Scientist: The target is a PilZ domain-containing protein from Pontibacterium.

Target sequence: MIEFQYEYESGRRAYRHDVVDSDGFRLTVAGHVCEAVNLSENGVAYRAVGPMGEDLKPAELEFSLDGVPISVCCNLQCVRVDAGIHCCTFTAMSERQHLMLSRFIMQCQKAYIRRERGVR

Starting minibinder: NFYKENMKIVERGRKMHDELKEKGVEPETLRNIISILNAAEVWVDAGDEKQYEKVMKNLKEFLKEQGLEKYIKDIQ

Predicted starting complex, target first:
Amino acid sequence: MIEFQYEYESGRRAYRHDVVDSDGFRLTVAGHVCEAVNLSENGVAYRAVGPMGEDLKPAELEFSLDGVPISVCCNLQCVRVDAGIHCCTFTAMSERQHLMLSRFIMQCQKAYIRRERGVR
Amino acid sequence: NFYKENMKIVERGRKMHDELKEKGVEPETLRNIISILNAAEVWVDAGDEKQYEKVMKNLKEFLKEQGLEKYIKDIQ
Repeated sequence: MIEFQYEYESGRRAYRHDVVDSDGFRLTVAGHVCEAVNLSENGVAYRAVGPMGEDLKPAELEFSLDGVPISVCCNLQCVRVDAGIHCCTFTAMSERQHLMLSRFIMQCQKAYIRRERGVR
Repeated sequence: NFYKENMKIVERGRKMHDELKEKGVEPETLRNIISILNAAEVWVDAGDEKQYEKVMKNLKEFLKEQGLEKYIKDIQ
């Protein structure tokens, strides 16, 4: 059974999407391509070596909507590190960029469910 | 059928969102509404009535929390 996870904290609602290669999602943090583990409308978790930094890190999110390449430049604020996974929130993202990201996540979730239900 | 009827409800929800944006509702509230509507669309697309109903219940509860309960009629 496939379920979406909603996180509800202080009036926020977001679900996390486990990133897979077929999503075509590319994350660059401070000029380095990084392995994104999961993605939500509010943040990204990515694998990196080292402690949680205090500084905002510049980031670029690359993906496609209906065959059109999209690039979103923003900043990441790391809020915790768990087992080499840096869990970060997005800042400096416009409302249009949030909308495009939200649509990309919906596209990924539809594809995930179709694959999982087709397998079962 | 389930898809046709409930995709219409989701689309009314998207029109509701656009109206709320024009009325100056906080951007974070608007983003949450879009996130829930996107999840609802995913479940309509999947044909999963139980998950869709759970998501729509969450949307109605969110609208009440935000003082927007008069808009619940748009998503029924």

All structures here are computed predictions, and outcomes come from scoring their interfaces rather than from measurement.

What does the binder replacement Asn38Gln do?

Colleague: It is predicted to weaken binding. Asn38, on the binder's second helix, hydrogen-bonds to target Ser102 and rests against Met106. The longer glutamine keeps both contacts and reaches the Ser102 backbone, but the binder shifts. Despite gains elsewhere, binder Glu41 loses its hold on target Met106 and Lys110, which may be the cost.

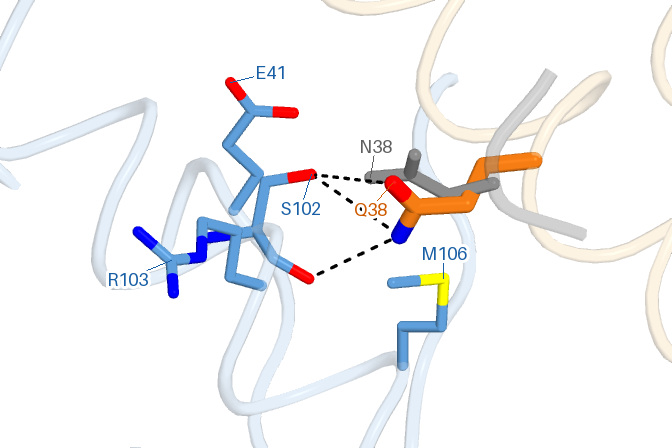
Asn38Gln, with the old side chain gray, the new one orange, and target residues including Ser102 and Met106 blue. The close-ups each come from a single predicted structure, whose polar contacts are dashed; the text goes by what most predictions agree on, which may be fewer bonds.

Scientist: What about Ser35Met, on the same helix?

Colleague: The score is essentially unchanged, so the starting design remains the current lead. A hydrogen bond to target Glu41 gives way to packing against that residue as the pose adjusts, apparently an even trade.

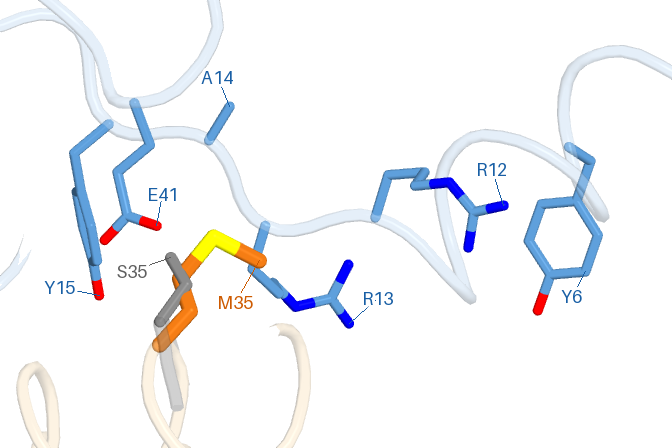
Ser35Met with target Ala14, Tyr15 and Glu41.

Scientist: And Asp45Leu, farther along?

Colleague: That is far inferior by the score. Asp45 lies against target Lys110 and forms a salt bridge with Arg114, whereas leucine finds no lasting partner. The binder moves, and its Asp48 loses a salt bridge to target Arg117. This basic patch seems to want a negative charge opposite it.

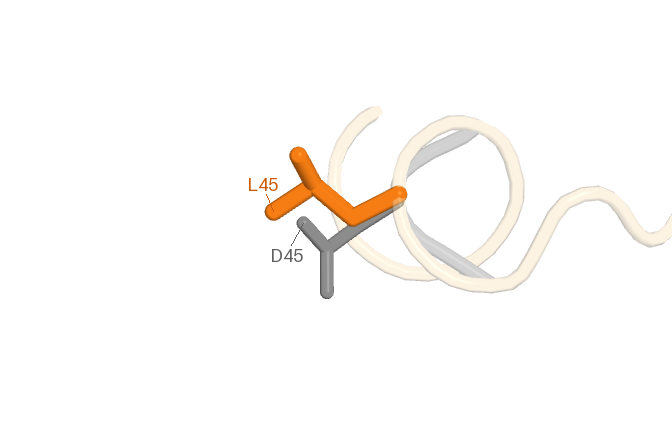
Asp45Leu, with the old binder laid onto the new pose and no target residue near enough to draw.

Scientist: How does Val42Met fare?

Colleague: It is predicted to weaken binding greatly. Val42, on the second helix, nestles among target Phe4, Met106, Gln109 and Lys110. With methionine, the binder cannot be placed reliably, so there are no new contacts to interpret. A longer side chain may simply not fit.

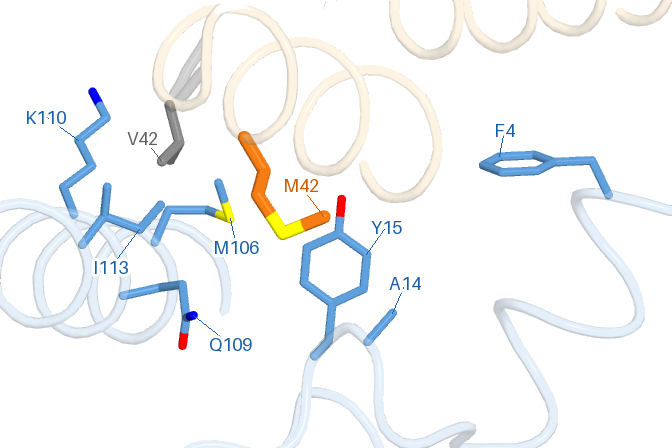
Val42Met amid target Phe4, Met106, Gln109 and Lys110.

Scientist: What happens with Asn58His, on the third helix?

Colleague: It is superior by the score and becomes the current lead. Asparagine only grazes target Arg13, while histidine packs against Tyr6 and hydrogen-bonds to Tyr15. A polar ring plausibly suits these tyrosines by offering both a flat surface and a bonding partner. Binder Ser35 and Ile36 gain packing too.

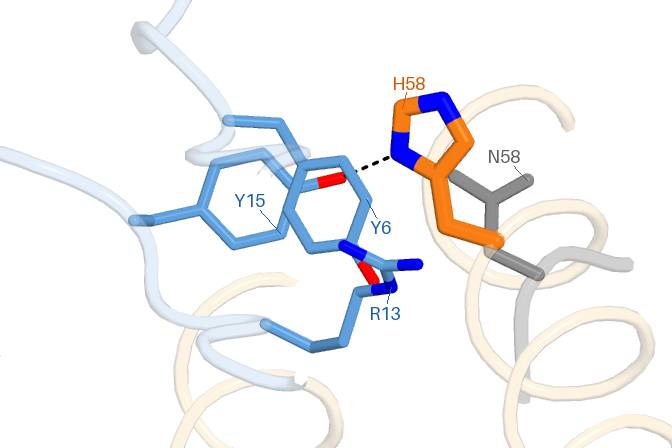
Asn58His beside target Tyr6, Arg13 and Tyr15.

Scientist: With His58 in place, what does Val42Trp do?

Colleague: Binding is predicted to weaken sharply. In the current lead, valine touches target Phe4, Gln109, Lys110 and Ile113; tryptophan yields no trustworthy arrangement. Both it and methionine are hydrophobic but larger than valine, which suggests that space is limited here.

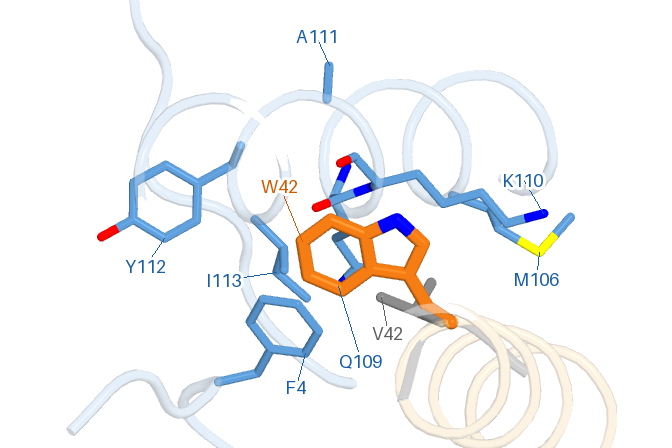
Val42Trp laid onto the earlier design's pose, near target Phe4, Gln109, Lys110 and Ile113.

Scientist: How about Trp43Tyr together with Gln51Lys?

Colleague: The pair is inferior by the score. Trp43, on the second helix, spreads across target Ile2, Glu3, Phe4 and Ile113. Tyrosine hydrogen-bonds to the backbone of Ile2 and Phe4 but packs only against Phe4 and Ile113. On the third helix, Lys51 settles against target Glu3, which glutamine merely brushes. Binder Asp48 also loses its salt bridge to target Arg117. The smaller ring may be responsible, but this round cannot separate the replacements.

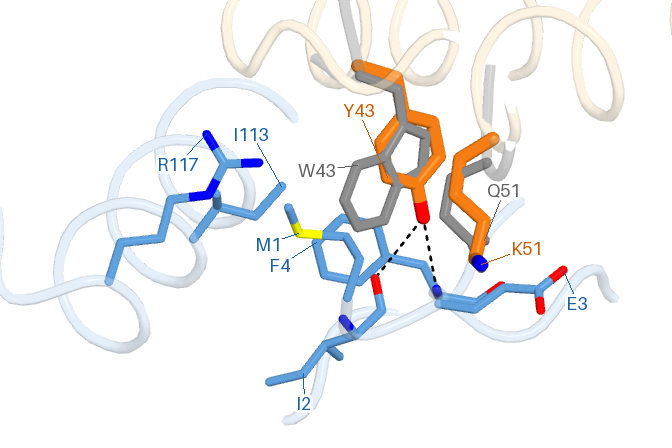
Trp43Tyr and Gln51Lys with target Ile2, Glu3, Phe4 and Ile113.

Scientist: What comes of Glu28Thr, early in the second helix?

Colleague: It is predicted to weaken binding. Glutamate hardly reaches target Gly11 and threonine makes no persistent contact, so the local contacts explain little. The effect may be indirect, since binder Ser35 and Ile36 lose contacts with target Tyr15, and Ser35 stops packing against target Glu41.

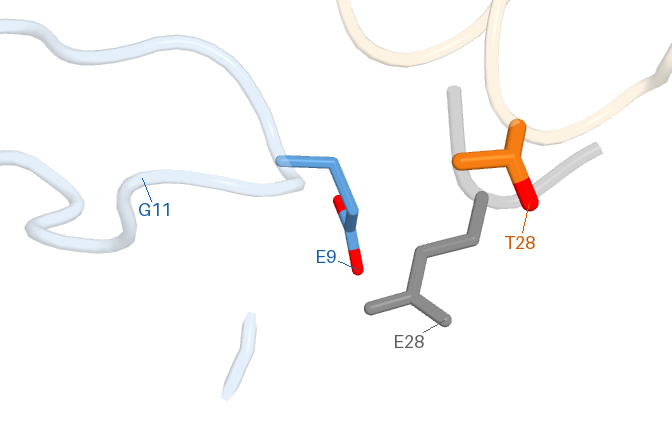
Glu28Thr near target Glu9 and Gly11.

Scientist: And Gln66Lys, on the third helix?

Colleague: By the score it is superior, so Lys66 joins His58 in the current lead. Glutamine has no stable target contact and lysine only skims target Gly11, leaving the cause unclear. Elsewhere, binder Lys21 gains a salt bridge to target Glu95, while binder Glu41 loses one to target Lys110.

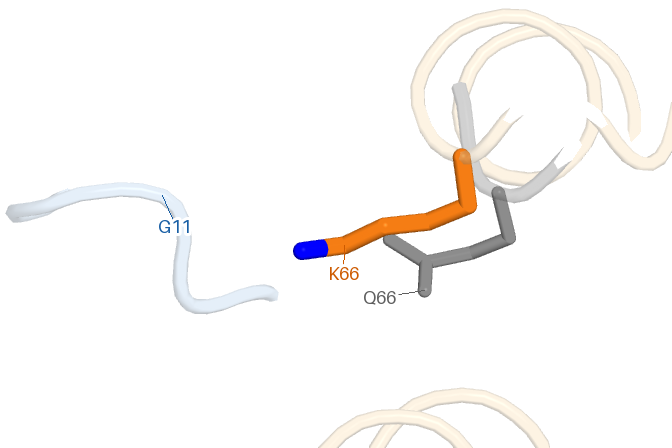
Gln66Lys beside target Gly11.

Scientist: What does Trp43Arg do?

Colleague: It is predicted to weaken binding substantially. Arginine still lies against target Phe4 and hydrogen-bonds to its backbone, but gives up tryptophan's packing with Ile2, Glu3 and Ile113. Binder Asn32 and Ser35 lose contacts as well. Taken with the tyrosine round, this suggests that backbone hydrogen bonds cannot substitute for a broad ring over this largely nonpolar patch.

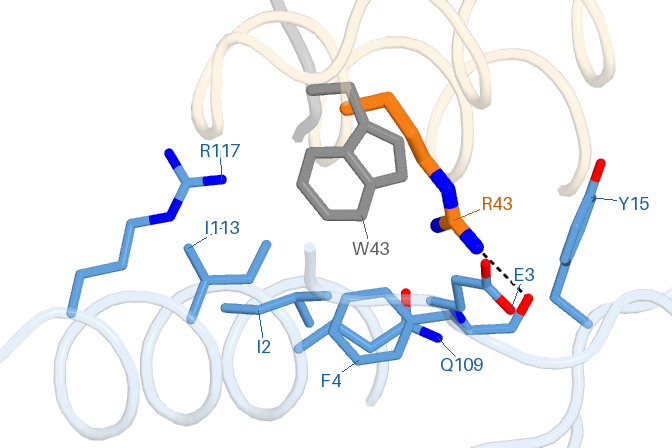
Trp43Arg with target Ile2, Glu3, Phe4 and Ile113.

Scientist: Suppose Asn38Thr comes with Val55Trp?

Colleague: That design is far inferior by the score. In the current lead, Asn38 touches target Met106, and Val55, on the third helix, touches target Tyr15. The variant has no dependable binding position. Tryptophan could crowd the tyrosine, or branched threonine could sit poorly in the helix, but neither can be singled out.

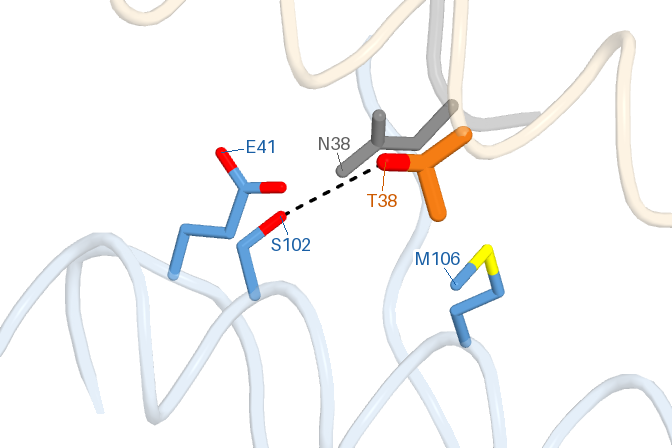
Asn38Thr near target Glu41, Ser102 and Met106.

Scientist: What about Ile34Arg with Ala39Val, both on the second helix?

Colleague: Together they are predicted to strengthen binding, and both enter the current lead. Isoleucine scarcely meets target Ser102. Arginine forms a salt bridge with target Glu41, lies along Leu99 and Ser102, and hydrogen-bonds to Ser102, using both its long stem and its charged tip. Val39 keeps alanine's partners, target Phe4 and Tyr15, perhaps filling the space more fully. Binder Arg31 also takes over from Lys21 in pairing with target Glu95. Arginine's contacts are suggestive, but the gain belongs to the pair.

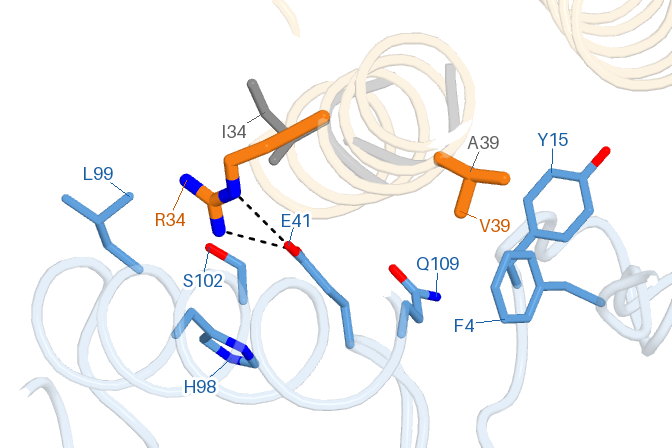
Ile34Arg and Ala39Val with target Phe4, Tyr15, Glu41, Leu99 and Ser102.

Scientist: How does Phe62Leu compare?

Colleague: It is about level by the score and is not kept. Either side chain reaches from the third helix to rest on target Arg13, so an aromatic ring seems unnecessary for that contact.

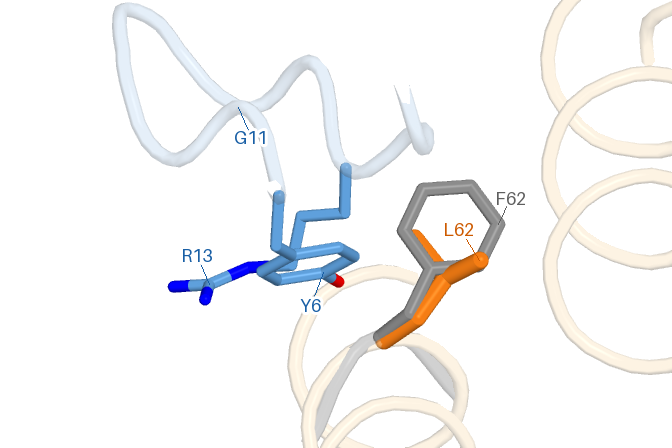
Phe62Leu beside target Tyr6, Gly11 and Arg13.

Scientist: And Arg34Lys combined with Gln51Thr?

Colleague: Binding is predicted to weaken greatly. Lysine retains the positive charge but only brushes target Leu99, losing the salt bridge to target Glu41 and the contacts with Ser102. Position 51 goes from grazing the target's first residues to no consistent contact, and binder His58 loses a hydrogen bond to target Tyr8. Arginine's reach and forked tip probably matter beyond charge alone, though Thr51 may share the blame.

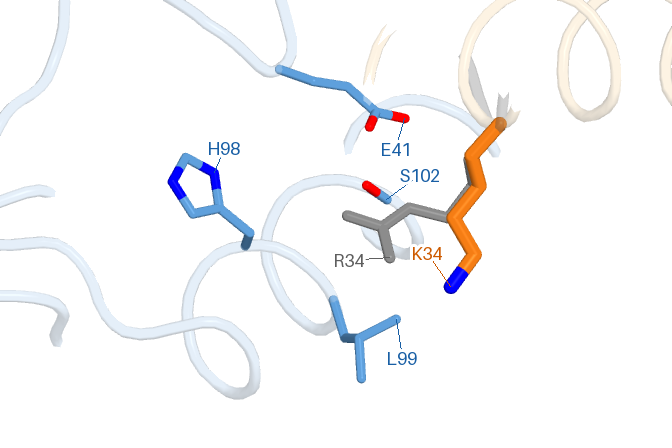
Arg34Lys with target Glu41, Leu99 and Ser102.

Scientist: What happens with Arg31Lys and Ile36Val?

Colleague: This second-helix pair is inferior by the score. Lys31 stays against target His98 but lacks arginine's salt bridge to Glu95, which binder Lys21 picks up. Val36 keeps target Tyr15 but no longer reaches Tyr6. Each shorter side chain drops a contact, and either loss could matter.

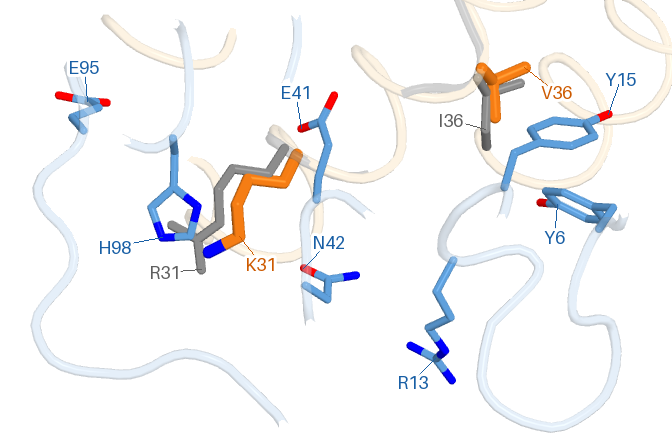
Arg31Lys and Ile36Val with target Tyr6, Tyr15, Glu95 and His98.

Scientist: What does Val55Pro do?

Colleague: Predicted binding stays about the same, and the current lead keeps valine. Proline preserves the packing against target Tyr15, although binder Asn32 loses a hydrogen bond to the target's Arg13 backbone. Proline often disrupts helices, so I would not generalize from its tolerance here.

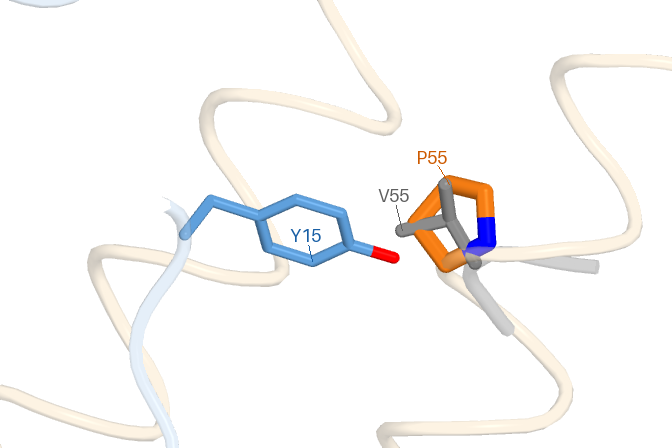
Val55Pro beside target Tyr15.

Scientist: How about Ser35Gly with His58Asp?

Colleague: The score hardly moves, and neither is carried forward. Glycine gives up serine's packing against target Ala14 and Glu41 and its hydrogen bond to the Tyr15 backbone. Asp58 loses histidine's bond to target Tyr8 but still lies against Tyr6 and bonds to Tyr15, perhaps the more important contacts. New interactions of binder Arg31 with target Glu41 and Asn42 may offset the losses.

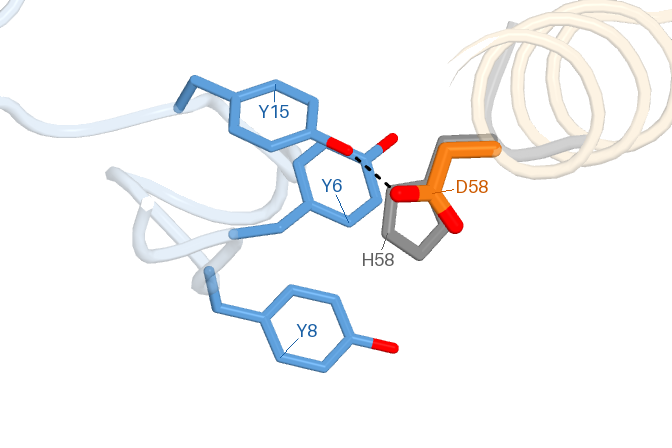
His58Asp among target Tyr6, Tyr8 and Tyr15.

Scientist: And Arg34Thr with Ser35His?

Colleague: The combination is predicted to weaken binding. Threonine keeps none of arginine's contacts with target Glu41, Leu99 and Ser102. His35 retains serine's bond to the target's Tyr15 backbone and its contact with target Glu41, while packing against Tyr15 instead of Ala14. Binder Asn32 also lets go of target Arg13 and Asn42. Losing Arg34 is a plausible cause, though again it is not isolated.

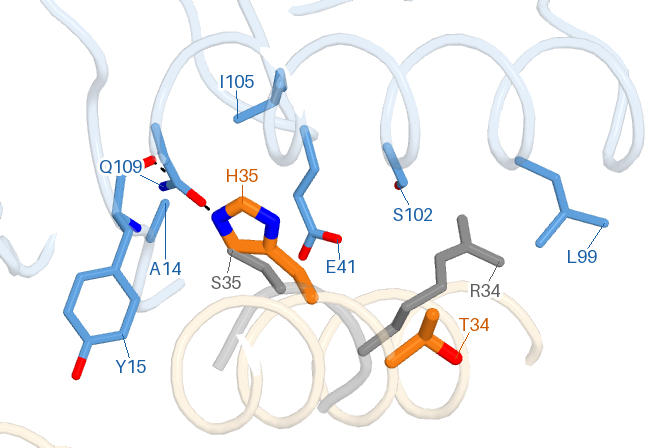
Arg34Thr and Ser35His with target Ala14, Tyr15, Glu41, Leu99 and Ser102.

Scientist: Which design is best overall?

Colleague: The one carrying Ile34Arg, Ala39Val, Asn58His and Gln66Lys. It is far superior to the starting design by the score, and its interface is predicted with confidence.

Final sequence: NFYKENMKIVERGRKMHDELKEKGVEPETLRNIRSILNVAEVWVDAGDEKQYEKVMKHLKEFLKEKGLEKYIKDIQ

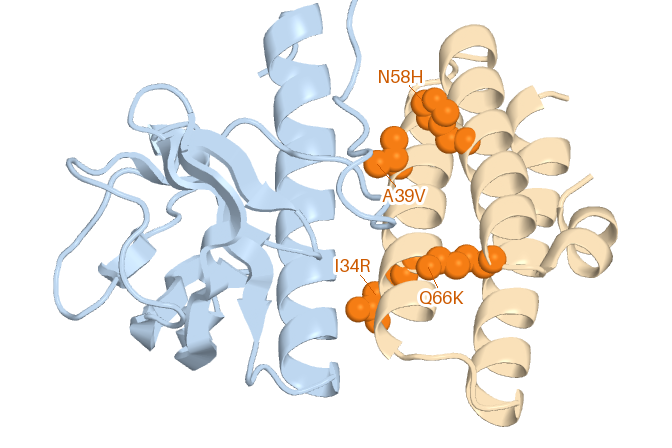
The whole final complex, with the target pale blue, the binder pale orange, and side chains that differ from the start as orange spheres.

Scientist: So what does this target want from a binder?

Colleague: The predictions favor an interface carried by the binder's second helix. The clearest preferences are a compact valine at 42 between target Phe4 and the helix bearing Lys110, a broad tryptophan at 43 over target Ile2, Phe4 and Ile113, and an acidic residue at 45 facing target Lys110 and Arg114.

Paired replacements give less direct support for arginines at 31 and 34, reaching target Glu95 and Glu41 respectively, and for isoleucine at 36 and valine at 39 against the target's aromatic rings. On the third helix, position 58 appears to need a side chain that can both pack against target Tyr6 and hydrogen-bond to Tyr15, as histidine does. Binder Glu28 and Lys66 are favored for unclear reasons, while positions 35, 55 and 62 tolerate some change.

The predictions argue against enlarging 42, lengthening 38 to glutamine, putting leucine at 45, or trading the packing at 43 for hydrogen bonds. They also caution against assuming that lysine can stand in for an arginine that reaches one of this target's glutamates.